Designing a nanobody against a Bacillota helix-turn-helix protein

The target is a DNA-binding helix-turn-helix protein from Bacillota, or possibly one domain of it. The site is a mostly helical surface where hydrophobic side chains lie among charged ones.

Target sequence: MNNFSEKLKELRIEKNLTQEELAKIIGVGVSAISMYEQGNRVPRDEIKIKLAKFFNKSVEEIFFVN

The binder is a nanobody (VHH) with this starting sequence: QVQLVETGGGLVQPGGSLRLSCTASGFDIRYFWINWVRQAPGKGLEWLSSIFVVFDTITYADSVKGRFTISRDNAKNTLYLQMNSLQPDDTAVYFCARALGGGPGSEFDYWGQGTQVTVSS

Structure prediction before any mutation:
């Protein structure tokens, strides 16, 4: 089970956001959000930091916890 | 319900300054792109500035860079636009507008009623 992809999806849904809406907030393409949530791509460090800040979590809490 | 309210407009002489306020209710202003835009008499909308507080990201249109500065008071859920060196061409209704993204091509989902700024020569 890909922990960060499921965690990211949970955080997005908790804020009542679509993938497209989150993509606009973060400044990435919607396909990038989709790939992160499918576990098909790991975000660059810059994007990890933005996601962590937006969801008020640490990078470790989202991307490094099993 | 989401609301944005602009205040602080008025009449000012060329070279003068004003500070506008944008106060949000119904949402936390820190977690959205907030944009300042203006509409001069008989003209279309002009994007001026965007801020996303949580990302500490602020951008300005070239036409106002160096003269206009955004600041914030998070406890009051309020952003400020400090406008210096005002000229007659700055005469407009000024709006703050919420969007999911920043910059001139953003689609805004909520607007304030606007505040009039008049710079008379």
């Amino acid at each position: 089970m890909n922990n960060f992809s499921e965690k990211l999806k949970e955080l997005r849904i908790e804020k009542n956001l679509t993938q497209e809406e989150l993509a606009k907030i973060i400044g990435v393409g919607v396909s990038a959000i989709s790939m992160y949530e499918q576990g098909n791509r790991v975000p660059r460090d810059e994007i990890k930091i933005k996601l962590a800040k937006f969801f008020n979590k640490s990078v470790e809490e989202i991307f490094f916890v099993n | 319900q989401v609301q944005l309210v602009e205040t602080g407009g008025g009449l000012v002489q060329p070279g003068g300054s004003l500070r506008l306020s944008c106060t949000a209710s119904g949402f936390d202003i820190r977690y959205f792109w907030i944009n300042w835009v203006r509409q001069a008499p008989g003209k279309g909308l002009e994007w001026l500035s965007s801020i996303f507080v949580v990302f500490d990201t602020i951008t300005y249109a070239d036409s106002v860079k160096g003269r206009f500065t955004i600041s914030r008071d998070n406890a009051k859920n309020t952003l400020y636009l400090q406008m210096n060196s005002l000229q007659p061409d700055d005469t407009a209704v000024y709006f703050c507008a919420r969007a999911l993204g920043g910059g001139p091509g953003s689609e805004f989902d909520y607007w304030g009623q606007g505040t009039q700024v008049t710079v008379s020569s």

Residues are numbered sequentially along each chain, not by an antibody scheme. All structures and binding outcomes here are computed, and none is measured in an experiment.

At the start, the binder uses all three binding loops (CDRs). In CDR1, Tyr31 rests against target Phe54 and Trp33 hydrogen-bonds to the backbone of target Ile25. In CDR2, Phe52 meets target Ile25 and Phe54, Val54 meets target Lys53, and Phe55 sits among target Ile25, Ile26, Lys50 and Phe54. In CDR3, Leu100 lies against target Glu21, Lys24 and Ile25. Every replacement is in the binder, and each mutant is compared with the baseline, the best design so far.

1. Q: What do I34L in CDR1 and G101Y in CDR3 do together? A: They are computed to be unfavorable and are dropped. Binder Ile34 has no lasting target contact, and Gly101 only grazes target Lys24. The mutant cannot be placed reliably on the target, so contacts do not explain the loss.

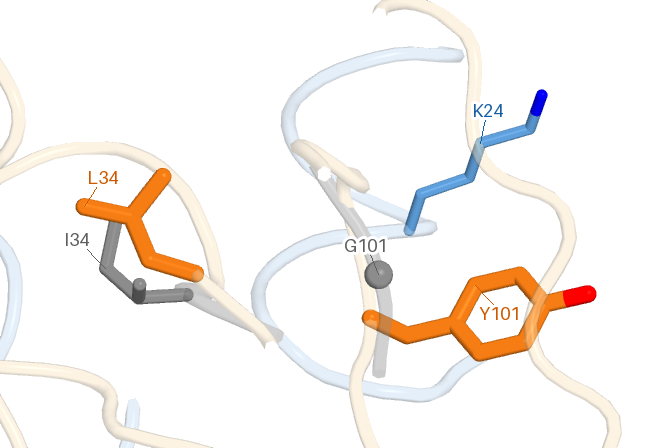
G101Y and I34L are shown with target Lys24, with old side chains gray, new ones orange and target residues blue. In every panel, a dashed line is a polar contact in that particular model; only those that persist from model to model count as bonds in the text.

2. Q: How does W33Y in CDR1 fare? A: It comes out behind in the prediction, so Trp33 stays. The tryptophan hydrogen-bonds to the backbone of target Ile25, whereas the mutant has no dependable binding arrangement. Tyrosine can also donate a hydrogen bond, but its different ring shape may fit less well.

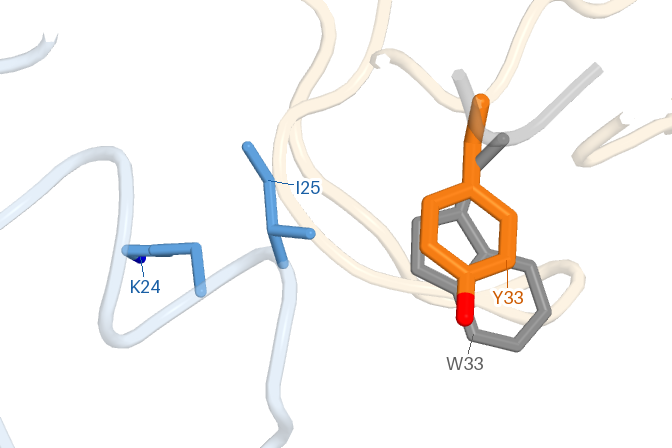
W33Y is shown with target Lys24 and Ile25.

3. Q: What follows from Y31F, W33Y and V54I? A: The set is expected to reduce affinity and is discarded. The original residues contact target Phe54, Ile25 and Lys53, respectively, and the new contacts are uncertain. W33Y is unfavorable alone, so this says little about the other replacements.

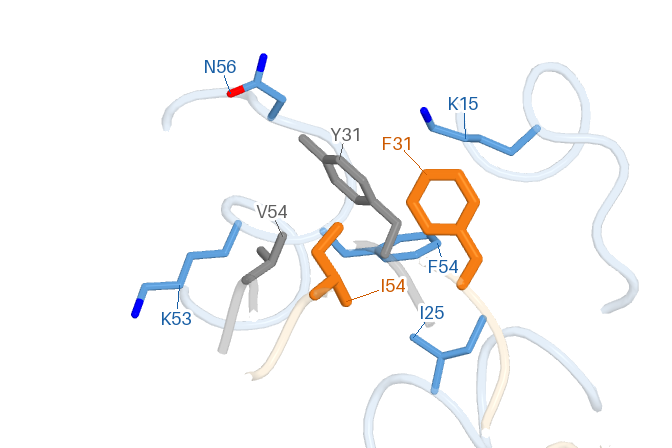
Y31F and V54I appear with target Lys15, Ile25, Lys53, Phe54 and Asn56.

4. Q: What is the effect of R30N in CDR1? A: The prediction is about level, and the baseline stands. Neither arginine nor asparagine holds a contact with the target, which may be why removing the charge matters little.

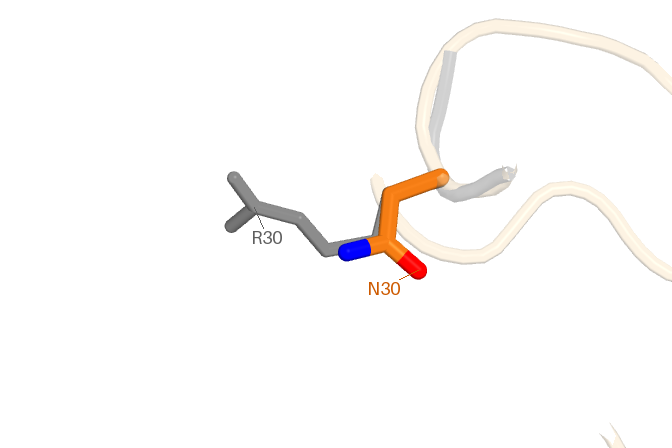
R30N is shown, with no target residue near enough to draw.

5. Q: How do Y31R, V54A and F55S compare with the baseline? A: They come out behind in the prediction and are not kept. The old side chains cover target Ile25, Ile26, Lys50, Lys53 and Phe54, while the mutant finds no convincing placement. Stripping nonpolar surface from this patch is a plausible cause, though no single replacement can be blamed.

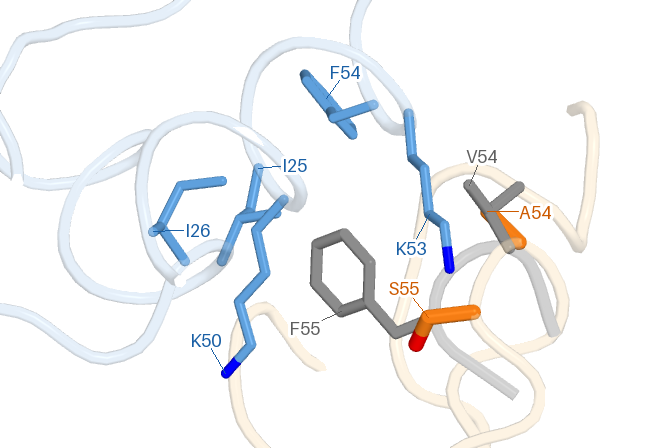
F55S and V54A, overlaid on the baseline's pose, appear with target Ile25, Ile26, Lys50, Lys53 and Phe54.

6. Q: What happens with Y31R, V54L and L100R? A: The combination is computed to be unfavorable, leaving the baseline unchanged. The old residues touch target Phe54, Lys53 and the helix around Lys24, and the mutant's position is unresolved. Arginines may be poorly suited to a hydrophobic patch bordered by lysines.

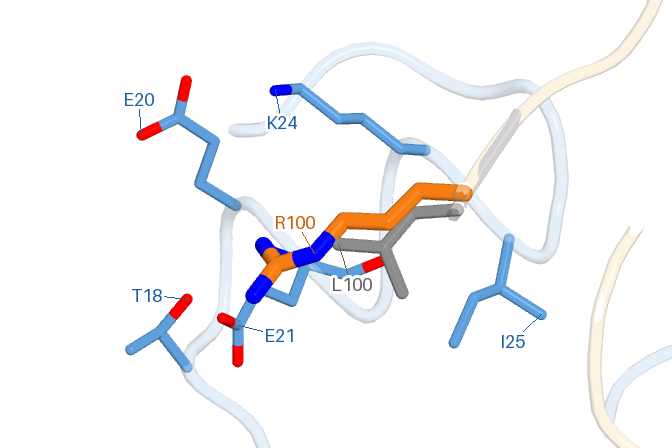
L100R, overlaid on the baseline's pose, appears with target Thr18, Glu20, Glu21, Lys24 and Ile25.

7. Q: What do W33I in CDR1 and E107W in CDR3 do? A: Reduced affinity is expected, and neither is retained. In the baseline, Trp33 bonds to the backbone of target Ile25 and Glu107 brushes target Lys24. No reliable complex emerges for the mutant, perhaps because it loses one large ring or must accommodate another.

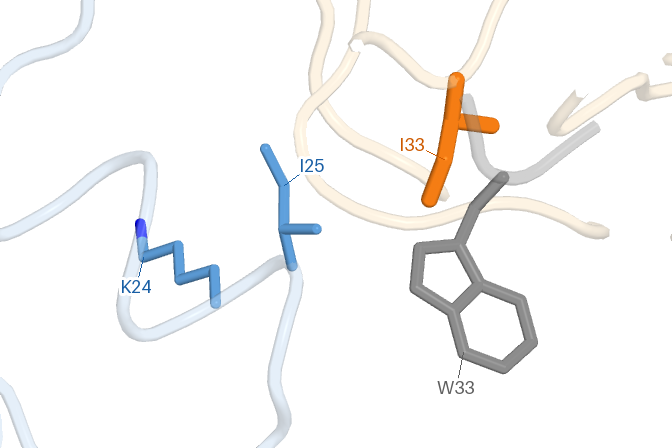
W33I is shown with target Lys24 and Ile25.

8. Q: What follows from Y31N, F52I and T57E? A: They are expected to enhance affinity, and all enter the baseline. In CDR2, Glu57 forms a salt bridge with target Lys50, where threonine has no stable contact. Binder Asn31 still meets target Phe54, while Ile52 leaves that ring and only skims target Ile25. Binder Phe55 also gains contact with target Lys53. Charge pairing may help, but the contributions cannot be separated here.

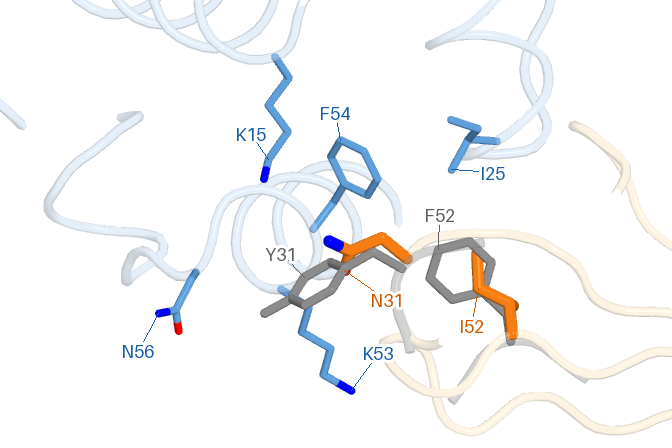
Y31N and F52I appear with target Lys15, Ile25, Lys53, Phe54 and Asn56.

9. Q: How do N31F and W33R fare? A: This mutant falls far behind in the prediction and is dropped. The baseline has Asn31 against target Phe54 and Trp33 bonded to the backbone of target Ile25, but the mutant has no trustworthy placement. Bulk at position 31, or positive charge near target Lys24, could be responsible.

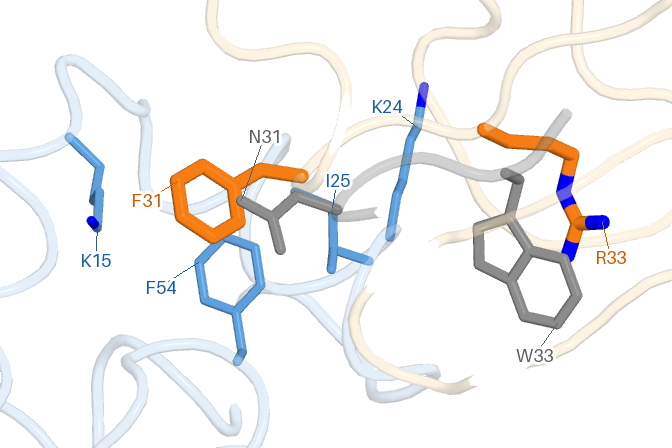
N31F and W33R appear with target Lys15, Lys24, Ile25 and Phe54.

10. Q: What is the effect of F55D in CDR2? A: It is computed to be strongly unfavorable, so Phe55 stays. The ring nestles among target Ile25, Ile26, Lys50, Lys53 and Phe54, and with aspartate the model settles on no clear complex. Despite the nearby lysines, this spot seems to need nonpolar bulk more than negative charge, which is costly to bury.

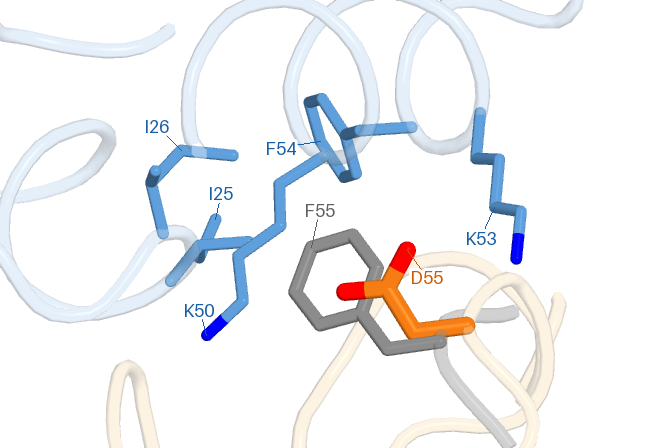
F55D is shown with target Ile25, Ile26, Lys50, Lys53 and Phe54.

11. Q: What happens with V54F, F55W and L100I? A: They are expected to reduce affinity sharply and are discarded. In the baseline, Val54 touches target Lys53 and Phe54, and Phe55 fills the adjoining patch. Binder Leu100 adds a backbone-to-backbone hydrogen bond with target Ile25 to its side-chain contacts. The mutant's contacts are uncertain, but all its replacements are hydrophobic, suggesting that size and shape matter too.

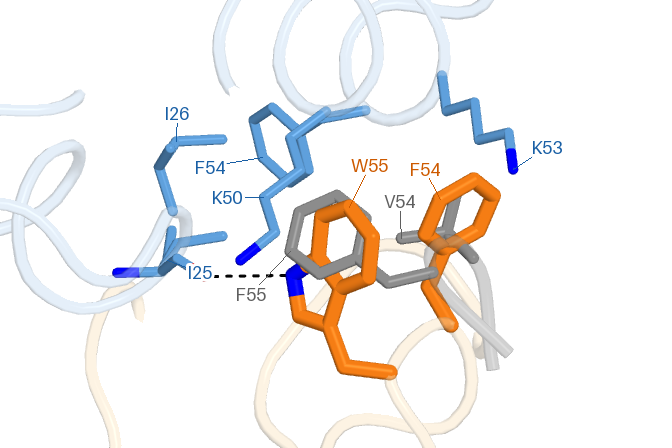
F55W and V54F appear with target Ile25, Ile26, Lys50, Lys53 and Phe54.

12. Q: How does G101T in CDR3 fare? A: It comes out ahead in the prediction and joins the baseline. Like glycine, threonine only grazes target Lys24, and the changes lie elsewhere. Binder Asn31 gains hydrogen bonds to target Lys15 and the backbone of target Phe54, and binder Phe32 meets target Leu17. The binder loses the Trp33 bond to target Ile25, the Val54 contact with target Lys53 and the Phe55 contact with target Ile26. Threonine may restrict the loop and shift how the nanobody sits.

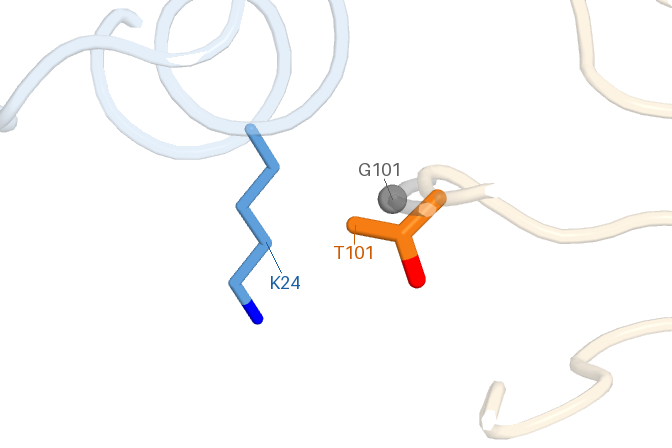
G101T is shown with target Lys24.

13. Q: What do A99S and G102P in CDR3 do? A: The pair is computed to be favorable and is carried forward. Neither position has a lasting target contact before or after, so contacts do not explain the gain. Proline might stiffen the loop, but neither replacement is tested alone.

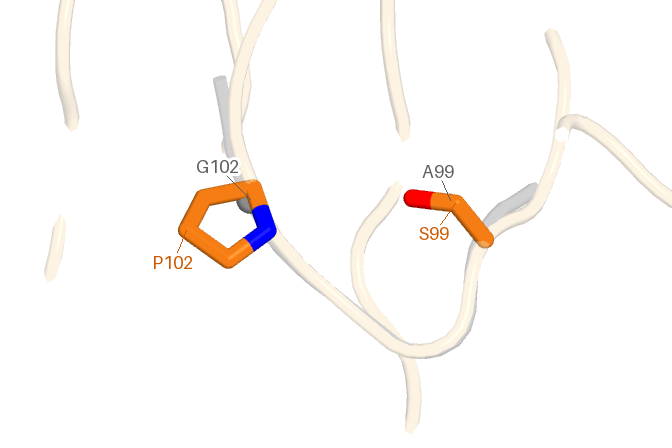
A99S and G102P are shown, with no target residue near enough to draw.

14. Q: What follows from N31L, F32Y and L100W? A: Affinity is expected to fall, and the baseline holds. Binder Leu31 touches target Lys15 and Phe54 without asparagine's hydrogen bonds, and Tyr32 only skims target Leu17 and Ile25, where Phe32 sits closely. Binder Trp100 keeps leucine's contacts and adds target Leu17, while Val54 shifts from target Phe54 to Lys53. The CDR1 losses may outweigh any added contact.

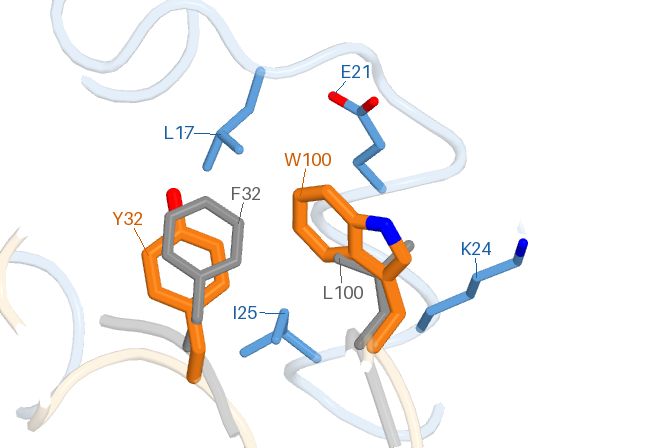
L100W and F32Y appear with target Leu17, Glu21, Lys24 and Ile25.

15. Q: How do N31Y, I52F and P102A compare with the baseline? A: They come out far behind in the prediction and are not kept. Binder Asn31 bonds to target Lys15 and Phe54, Ile52 brushes target Ile25, and Pro102 makes no regular contact. The mutant cannot be positioned with confidence. Losing asparagine's bonds is one possible cause, and a looser CDR3 is another.

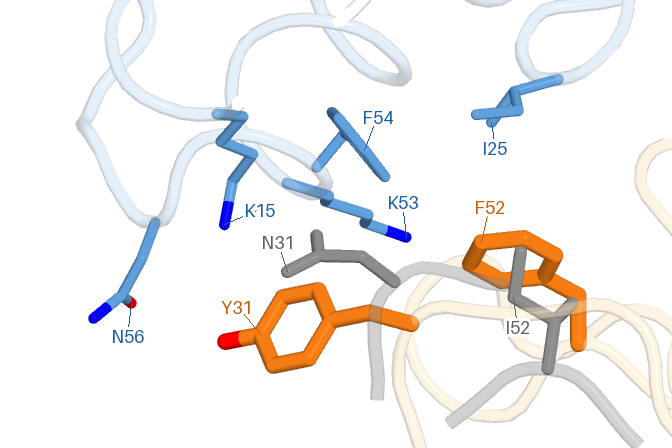
N31Y and I52F appear with target Lys15, Ile25, Lys53, Phe54 and Asn56.

16. Q: What happens with F32M and L100F? A: They are computed to be unfavorable and are dropped. Binder Phe100 keeps leucine's contacts with target Glu21, Lys24 and Ile25, but Met32 loses target Leu17 and scarcely reaches Ile25. The unchanged binder Asn31 also loses its hydrogen bonds, suggesting that they depend on the surrounding fit.

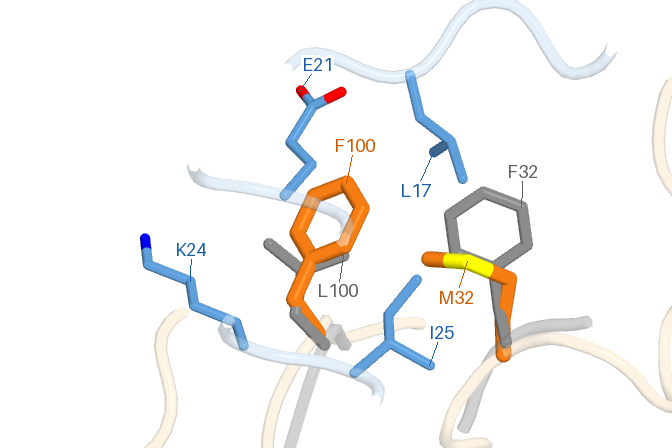
L100F and F32M appear with target Leu17, Glu21, Lys24 and Ile25.

17. Q: What is the effect of N31Y alone? A: It is expected to reduce affinity greatly, so Asn31 stays. Tyrosine lies against target Lys15 and Phe54 but lacks the hydrogen bonds to that lysine and to the Phe54 backbone. A small amide can both accept and donate such bonds, which probably accounts for its advantage in this baseline.

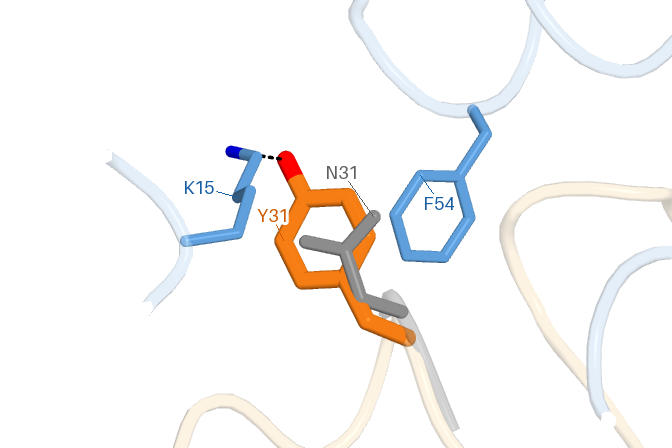
N31Y is shown with target Lys15 and Phe54.

The best design overall is mutant 13, which carries Y31N, F52I, T57E, A99S, G101T and G102P. It comes out far ahead of the starting design in the prediction, with moderate confidence in its modelled interface.

Final sequence: QVQLVETGGGLVQPGGSLRLSCTASGFDIRNFWINWVRQAPGKGLEWLSSIIVVFDEITYADSVKGRFTISRDNAKNTLYLQMNSLQPDDTAVYFCARSLTPGPGSEFDYWGQGTQVTVSS

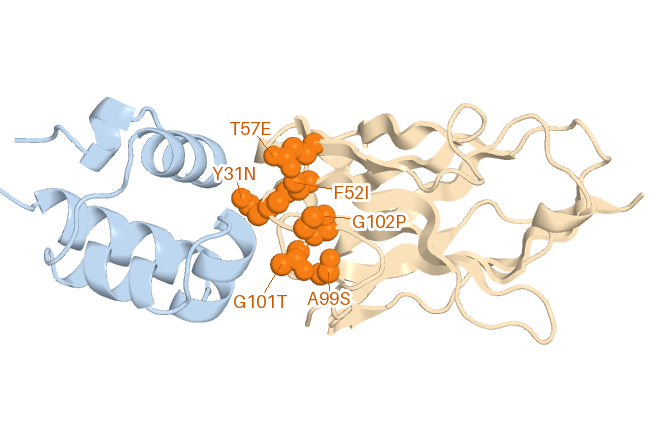
The final complex shows the target in pale blue and the binder in pale orange, with side chains that differ from the start as orange spheres.

Against this target, the predictions favor an interface carried by binder positions 31, 32, 54, 55 and 100. The clearest preferences are a small amide at 31, bonding to target Lys15 and the Phe54 backbone, and a nonpolar ring at 55, among target Ile25, Lys50, Lys53 and Phe54. They also favor keeping Phe32 against target Leu17 and Ile25, a compact valine at 54 against target Phe54, and Leu100 against target Glu21, Lys24 and Ile25, although these positions change only in combinations.

In CDR3, the predictions favor Thr101 and the Ser99 and Pro102 pair, possibly for loop shape. Binder Glu57 arrives in a favorable set, but its salt bridge is not among the final contacts. Trp33 is best left alone, since every mutant replacing it falls behind, though all of them precede the loss of its hydrogen bond. The predictions argue against aspartate at 55, against exchanging Asn31 for a bulky residue, and against assuming that larger hydrophobic side chains will fit better.